# Refining a minibinder against a Pseudomonas aeruginosa TolC family protein

The target is a TolC family protein from Pseudomonas aeruginosa.

Target sequence: MSTPRSNLVRCSEASDLYKGQVRARLRAVEAQSDAALARYQRSLLLAQEDVGNALNQLAEHQRRLVALFQSATHGANALEIANERYRAGAGSYLAVLENQRALYQIREELAQAETASFVNVIALYKALGWGSGDLAPGAGQLAAGETAGANR

Starting binder sequence: MSPESEAEREYRRFQTITQLLDAAIRFLSDLLKVLRDAPDDDDESPEEPAERIDEPKARFPESVGEIFRRAAAQ

Predicted complex (target, then binder):
């Protein structure tokens, strides 16, 4: 139902009053309890540490993937050369087998690193309250009514 | 029938996962900046780079979901 014009003005004023009430509550907490302020500041620092640690883990996974992929590329080239030398009668079949074994080991490590990277990203999104959970995200949800950070 | 080699599939998978990592790193970097430095009243992003248009913003959740579904199908 449409509201009178005084209700529209009151909706705008209610938003301003809400923001003022939030600020007043924050100041009251600061004035009443240093311990509550310290807990809040510690929670912020812990969140920063968790995000920073996650960033370091992702960067390490990325470096490892690049290094392993480069090794696989070099291994594939070495195997191709060994095959060509063997076909031309200039190389041994043992050299081909040794290059195949090395390449397969590198590819196994690459696949494991790719899986670990993917699992790590999923675990991070779940820890941040994101995910394919059927219920509400839950952990990061604020009851204060400001849920813009939970928007996609 | 299948002209693409296993090496090409390996490269595409590597690129896809690397792009997933890069998107997650950028998202977390932006989140960390917000957490470290609650935006001061002077920071309304006046030097917001116009070149950000090249990188789609706010597409991160949909992009991650698509990458995840694609990787799970592999």

All structures and binding effects described here are computed, not measured.

## 1. S29T

S29, in the binder's first helix, only grazes target L55. With threonine here, predicted binding is essentially unchanged. The binder settles a little differently, but T29 makes the same glancing contact, so its extra methyl group seems to add little. The starting design remains the baseline.

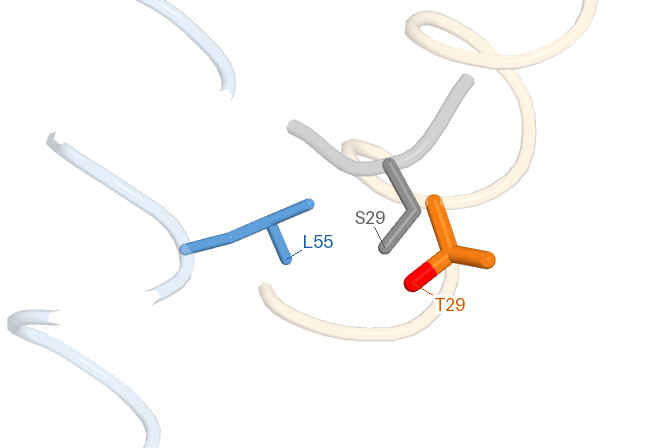
S29T near target L55, with the old binder laid onto the new pose; in all close-ups the old side chain is gray, the new one orange and target residues blue. Throughout, dashed lines are the polar contacts of just the one model drawn; some don't hold up in repeat predictions, and the text doesn't count them.

## 2. F68Y

F68, in the binder's second helix, rests against target F118 and I122. The tyrosine mutant is predicted to bind about as well as the baseline and is not kept. The binder moves, Y68 finds no lasting partner, and binder R36 leaves target Q48. That this costs so little suggests the design does not lean heavily on position 68.

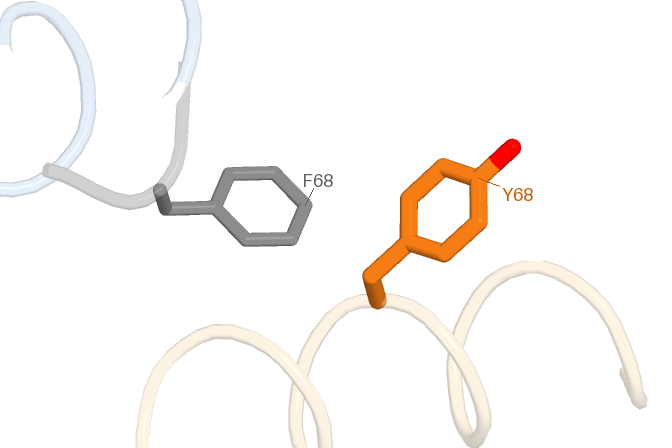
F68Y, with the old binder laid onto the new pose and no target residue close enough to draw.

## 3. L20Q

Binder L20, in the first helix, lies against the hydrophobic target residues F118 and V121. When it becomes glutamine, the modelled interface deteriorates. Q20 merely brushes target V121 and Y125, although the repositioned binder gains a contact between its I25 and target Q62. A polar amide is probably a poor substitute for leucine on this greasy patch, and L20 stays.

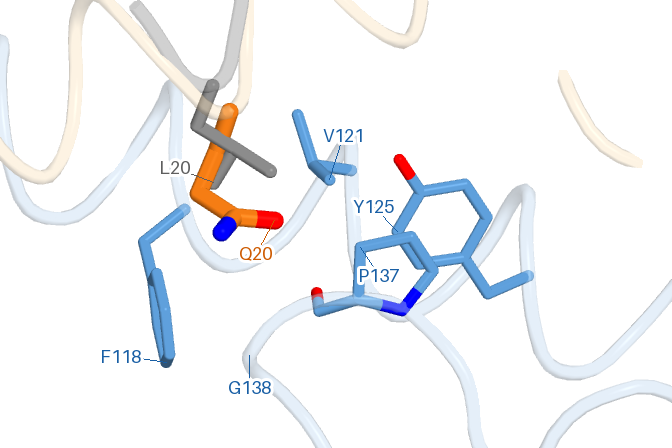
L20Q with target F118, V121 and Y125.

## 4. F14M

F14 in the binder's first helix nestles against target L65, V66 and F69. The methionine mutant is a far poorer predicted binder and is discarded. It cannot be placed reliably on the target, so its contacts are unknown. Methionine is hydrophobic too, which suggests that this site needs the broad, rigid shape of the ring as well.

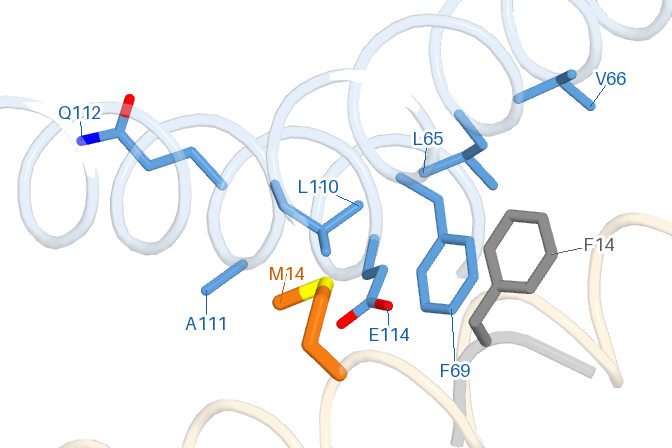
F14M laid onto the earlier design's pose, with target residues including L65, V66 and F69.

## 5. F68L

This replacement puts leucine in place of the binder ring that touches target F118 and I122. Predicted binding holds level, and the baseline stands. L68 has no persistent contact. As the binder shifts, its D22 forms a hydrogen bond to target Q62 and its F27 reaches target W130, while its L21 loses target L58. These gains may offset the losses.

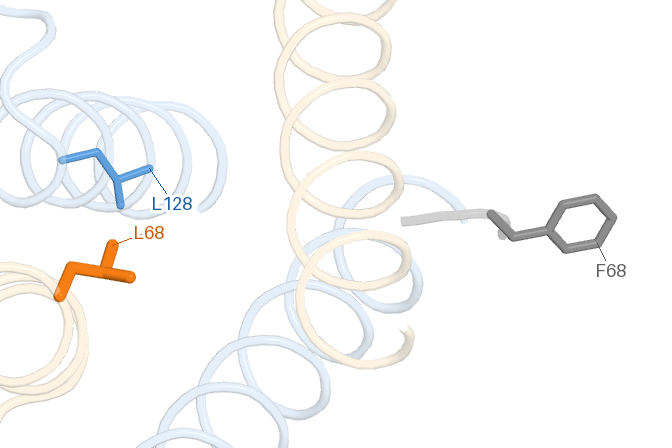
F68L and target L128, with the old binder laid onto the new pose.

## 6. F68W

Binder F68, beside target F118 and I122, now becomes the larger tryptophan. The modelled interface neither improves nor deteriorates appreciably, so phenylalanine stays. W68 keeps both partners and extends to target L135 and A139. There is evidently room for a bigger ring, but touching more of the target does not guarantee stronger predicted binding.

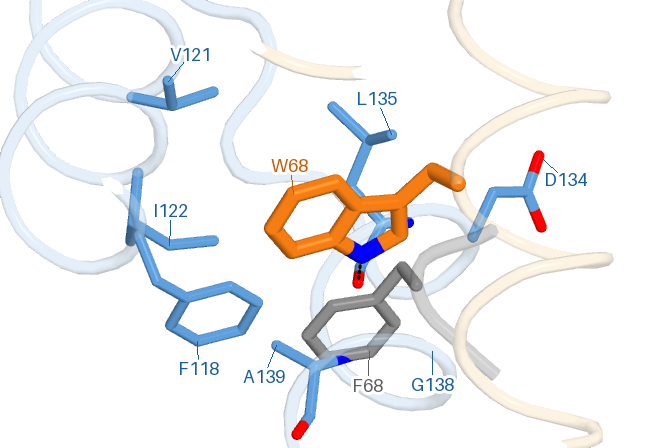
F68W with target residues including F118, I122, L135 and A139.

## 7. E10A

E10, early in the binder's first helix, lies along target R107 and L110 and forms a salt bridge with the arginine. Cut back to alanine, the binder is predicted to bind more weakly. A10 only skims target F69, and in the altered pose binder A24 loses target V121. Alanine has neither glutamate's charge nor its reach, and either loss could be responsible. E10 is retained.

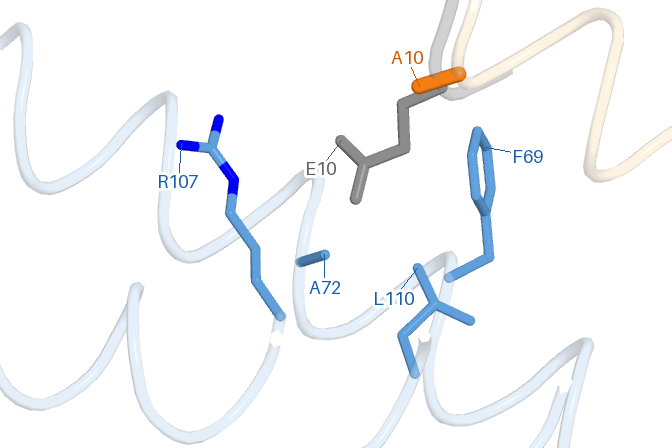
E10A with target F69, A72, R107 and L110.

## 8. R13W

R13 of the binder's first helix leans on target E114 and pairs with its negative charge. With tryptophan in its place, predicted binding is much weaker, and the mutant is dropped. No trustworthy bound arrangement emerges. The likely cause is the loss of the salt bridge, perhaps compounded by a bulky ring sitting next to a carboxylate.

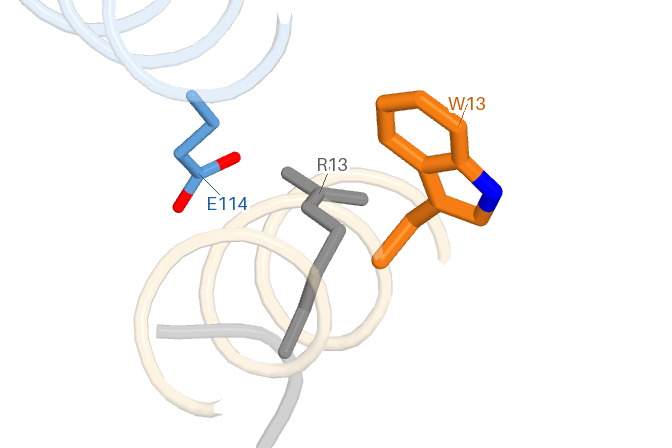
R13W laid onto the earlier design's pose, with target E114.

## 9. F14R

Arginine replaces binder F14, whose ring covers target L65, V66 and F69. This mutant is predicted to bind far worse, so F14 stays. As with methionine, the binder's placement becomes uncertain. Both replacements trade an aromatic ring for a flexible chain, and arginine also brings a charge to a nonpolar surface. Together they suggest that the ring is an anchor.

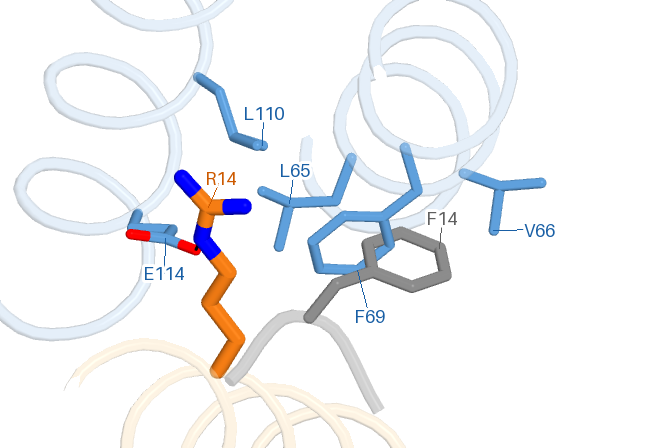
F14R with target L65, V66, F69, L110 and E114.

## 10. I25L

Binder I25, in the first helix, meets target L55 and L58. Its isomer leucine gives a poorer predicted binder and is not adopted. L25 keeps both contacts and adds target A59 and Q62, so the contacts alone do not explain the decline. The binder does move, and the different branching may make it sit less comfortably.

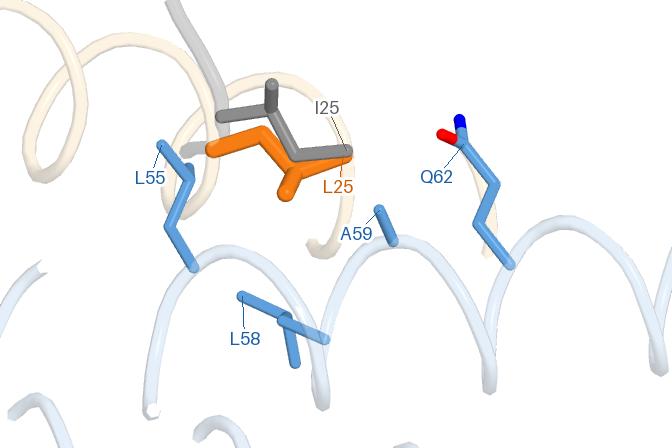
I25L with target L55, L58, A59 and Q62.

## 11. G65D

G65, in the binder's second helix, has no side chain and no regular contact with the target. With aspartate here, the modelled interface improves. D65 forms a hydrogen bond to target Y125, whose hydroxyl is a natural partner for a carboxylate. The binder also resettles: its F27 gains target L124, its L28 gains target C11 and its L31 gains target S15, while its A24 loses target V121.

The benefit may come from the new bond, the new seating, or a steadier helix, since glycine tends to destabilize helices. G65D is carried forward as the new baseline.

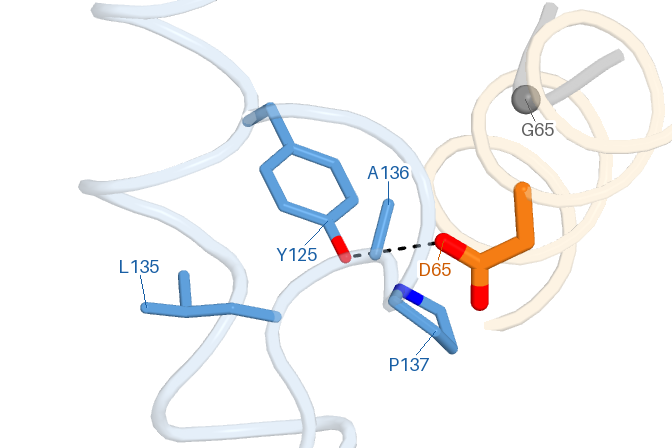
G65D with target Y125, L135, A136 and P137.

## 12. L35K

Near the end of the binder's first helix, L35 fits among target Y18, A47, Q48 and V51, and a backbone hydrogen bond links it to Q48. The lysine mutant is predicted to bind much more weakly than the baseline and is set aside.

K35 loses all of these interactions and touches target L44 instead. The binder shifts, giving up the contacts of its F27 with target L124 and its L28 with target C11, and gains elsewhere do not compensate. A charged side chain probably cannot settle into the largely nonpolar niche that leucine fills.

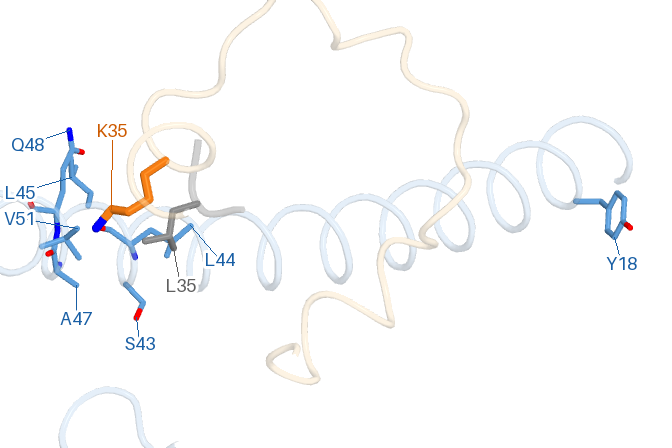
L35K with target residues including Y18, L44, A47, Q48 and V51.

## 13. F68K

In the current baseline, binder F68 touches target F118 and I122 and also A136, G138, A139 and L142. On replacement with lysine, the modelled interface deteriorates sharply, so F68 is kept. K68 holds on to none of these partners, and the displaced binder loses further contacts, including that of its I17 with target F118.

Tyrosine and leucine also lost contact here, but at little cost. Lysine's charge may be the difference, or the position may matter more now that the ring reaches a wider surface. The earlier mutants had a different baseline, so these explanations cannot be separated.

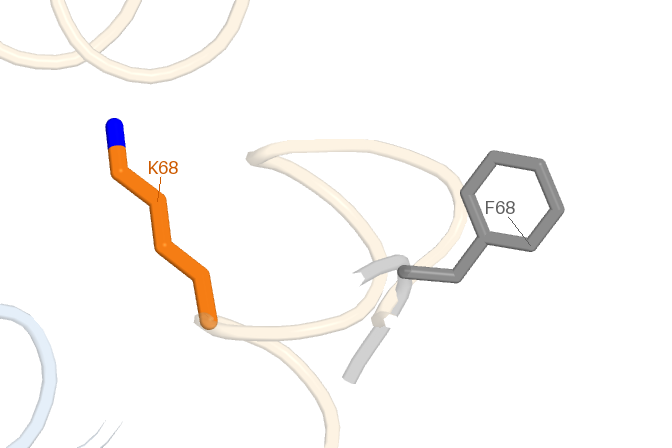
F68K, with the old binder laid onto the new pose and no target residue near enough to show.

## 14. L21Q

Binder L21, midway along the first helix, sits against target H61, Q62 and S117. With glutamine at this position, the binder is predicted to bind more tightly. Q21 stays in contact with Q62 and S117 and forms hydrogen bonds to both. Elsewhere, binder T18 gains a backbone hydrogen bond with target Q62, binder L28 trades target L58 for L8, binder K57 reaches target S15, and binder L35 loses target Y18.

The contrast with L20Q is instructive. Position 20 faces hydrophobic residues, whereas position 21 faces polar ones, whose hydrogen-bonding needs glutamine can probably meet better than leucine. L21Q joins G65D in the baseline.

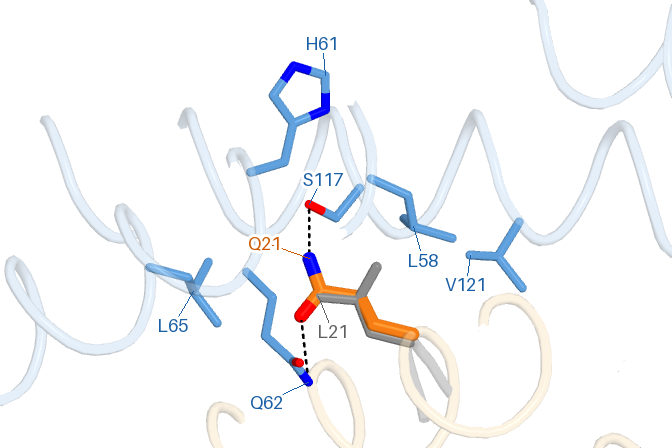
L21Q with target residues including H61, Q62 and S117.

## 15. I25K

Lysine replaces binder I25, the neighbor of target L55 and L58. Predicted binding is about the same, and the baseline is unchanged. K25 still lies against both leucines, presumably through its hydrocarbon stem, and forms a hydrogen bond to target Q62. Binder A38 gains target Y18, but binder Q21 loses its own bond to Q62, so one bond may simply replace another. The contacts do not show why lysine is tolerated when leucine, on an earlier baseline, was not.

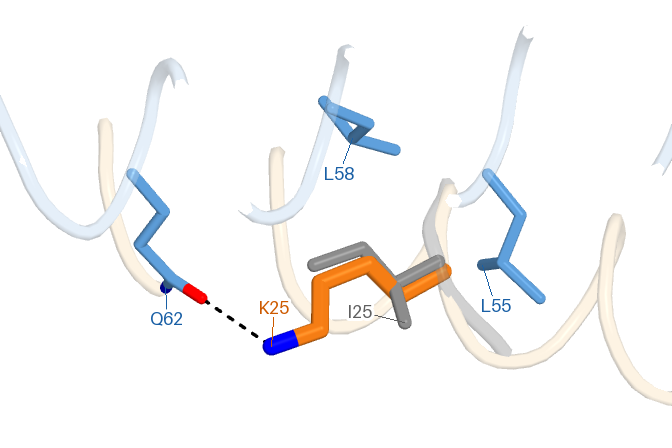
I25K with target L55, L58 and Q62.

## 16. D22T

D22 in the binder's first helix forms a hydrogen bond to target Q62. The threonine mutant is predicted to bind no better and no worse, and is not carried forward. T22 makes a bond to Q62 too, while binder Q21 again loses its link to that residue. A negative charge seems unnecessary here, and Q62 appears to accept different arrangements of polar partners.

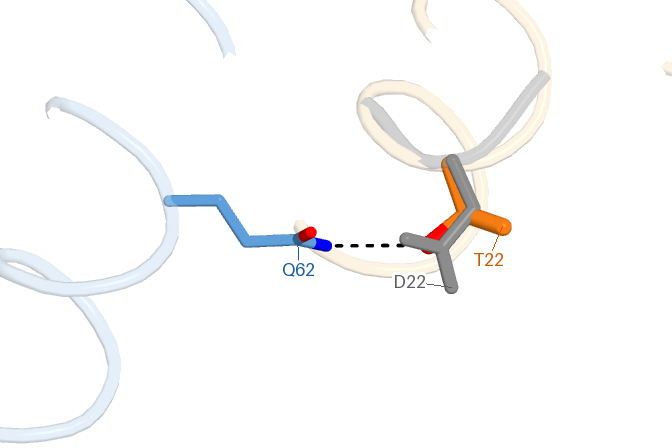
D22T with target Q62.

## 17. S45T

S45 lies in the loop between the binder's helices and makes no sustained contact with the target. Threonine leaves predicted binding much as it was, so serine stays. T45 does not engage the target either, which fits a conservative replacement outside the interface.

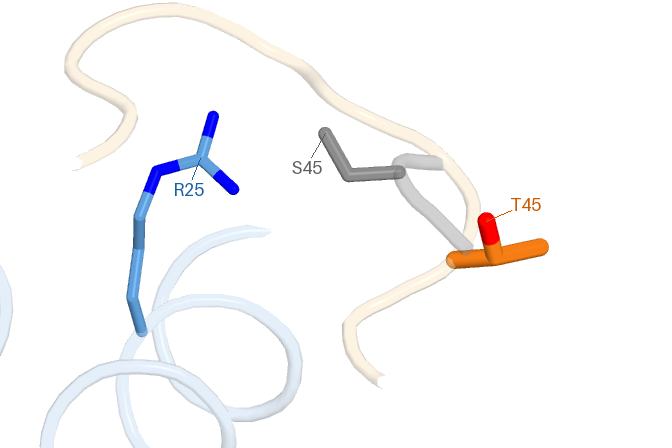
S45T with target R25.

## What this target wants from a binder

The best design carries G65D and L21Q, and its predicted binding is far stronger than that of the starting design, with a confidently modelled interface.

Final binder sequence: MSPESEAEREYRRFQTITQLQDAAIRFLSDLLKVLRDAPDDDDESPEEPAERIDEPKARFPESVDEIFRRAAAQ

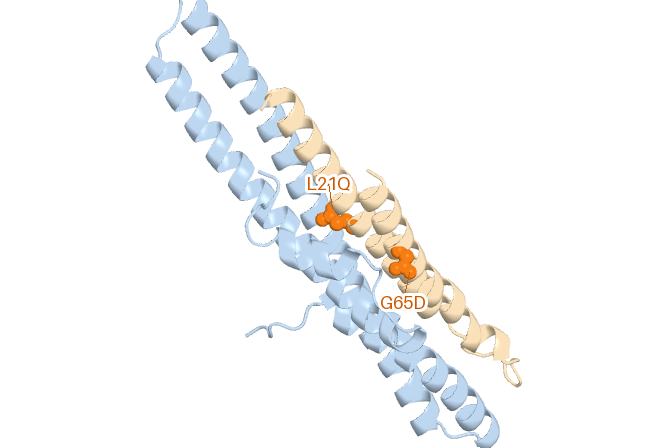
The whole final complex, with the target pale blue, the binder pale orange and the side chains that differ from the start as orange spheres.

The predictions favor a first helix whose hydrophobic side chains match the target's nonpolar patches. Binder position 14 does best with its aromatic ring against target L65, V66 and F69. Position 20 suits leucine against target F118 and V121, as does position 35 among target A47, Q48 and V51. At position 25, nothing tried beats isoleucine. Binder F27, L28, L31 and L32 continue this hydrophobic face, though they were not varied.

Where the target is charged or polar, the predictions favor a complementary partner: binder E10 for target R107, binder R13 for target E114, binder Q21 for target Q62 and S117, and binder D65 for target Y125. Binder position 22 accepts aspartate or threonine beside target Q62. Position 68 is best kept uncharged, with phenylalanine or tryptophan preserving contact with target F118 and I122.

The predictions argue against giving up the ring at binder position 14, breaking the salt bridges at 10 and 13, putting glutamine at 20 or leucine at 25, and introducing lysine at 35 or 68. Conservative replacements at the periphery, as at 29 and 45, change little. Both predicted gains come from giving a polar target group a hydrogen-bonding partner while leaving the hydrophobic anchors in place.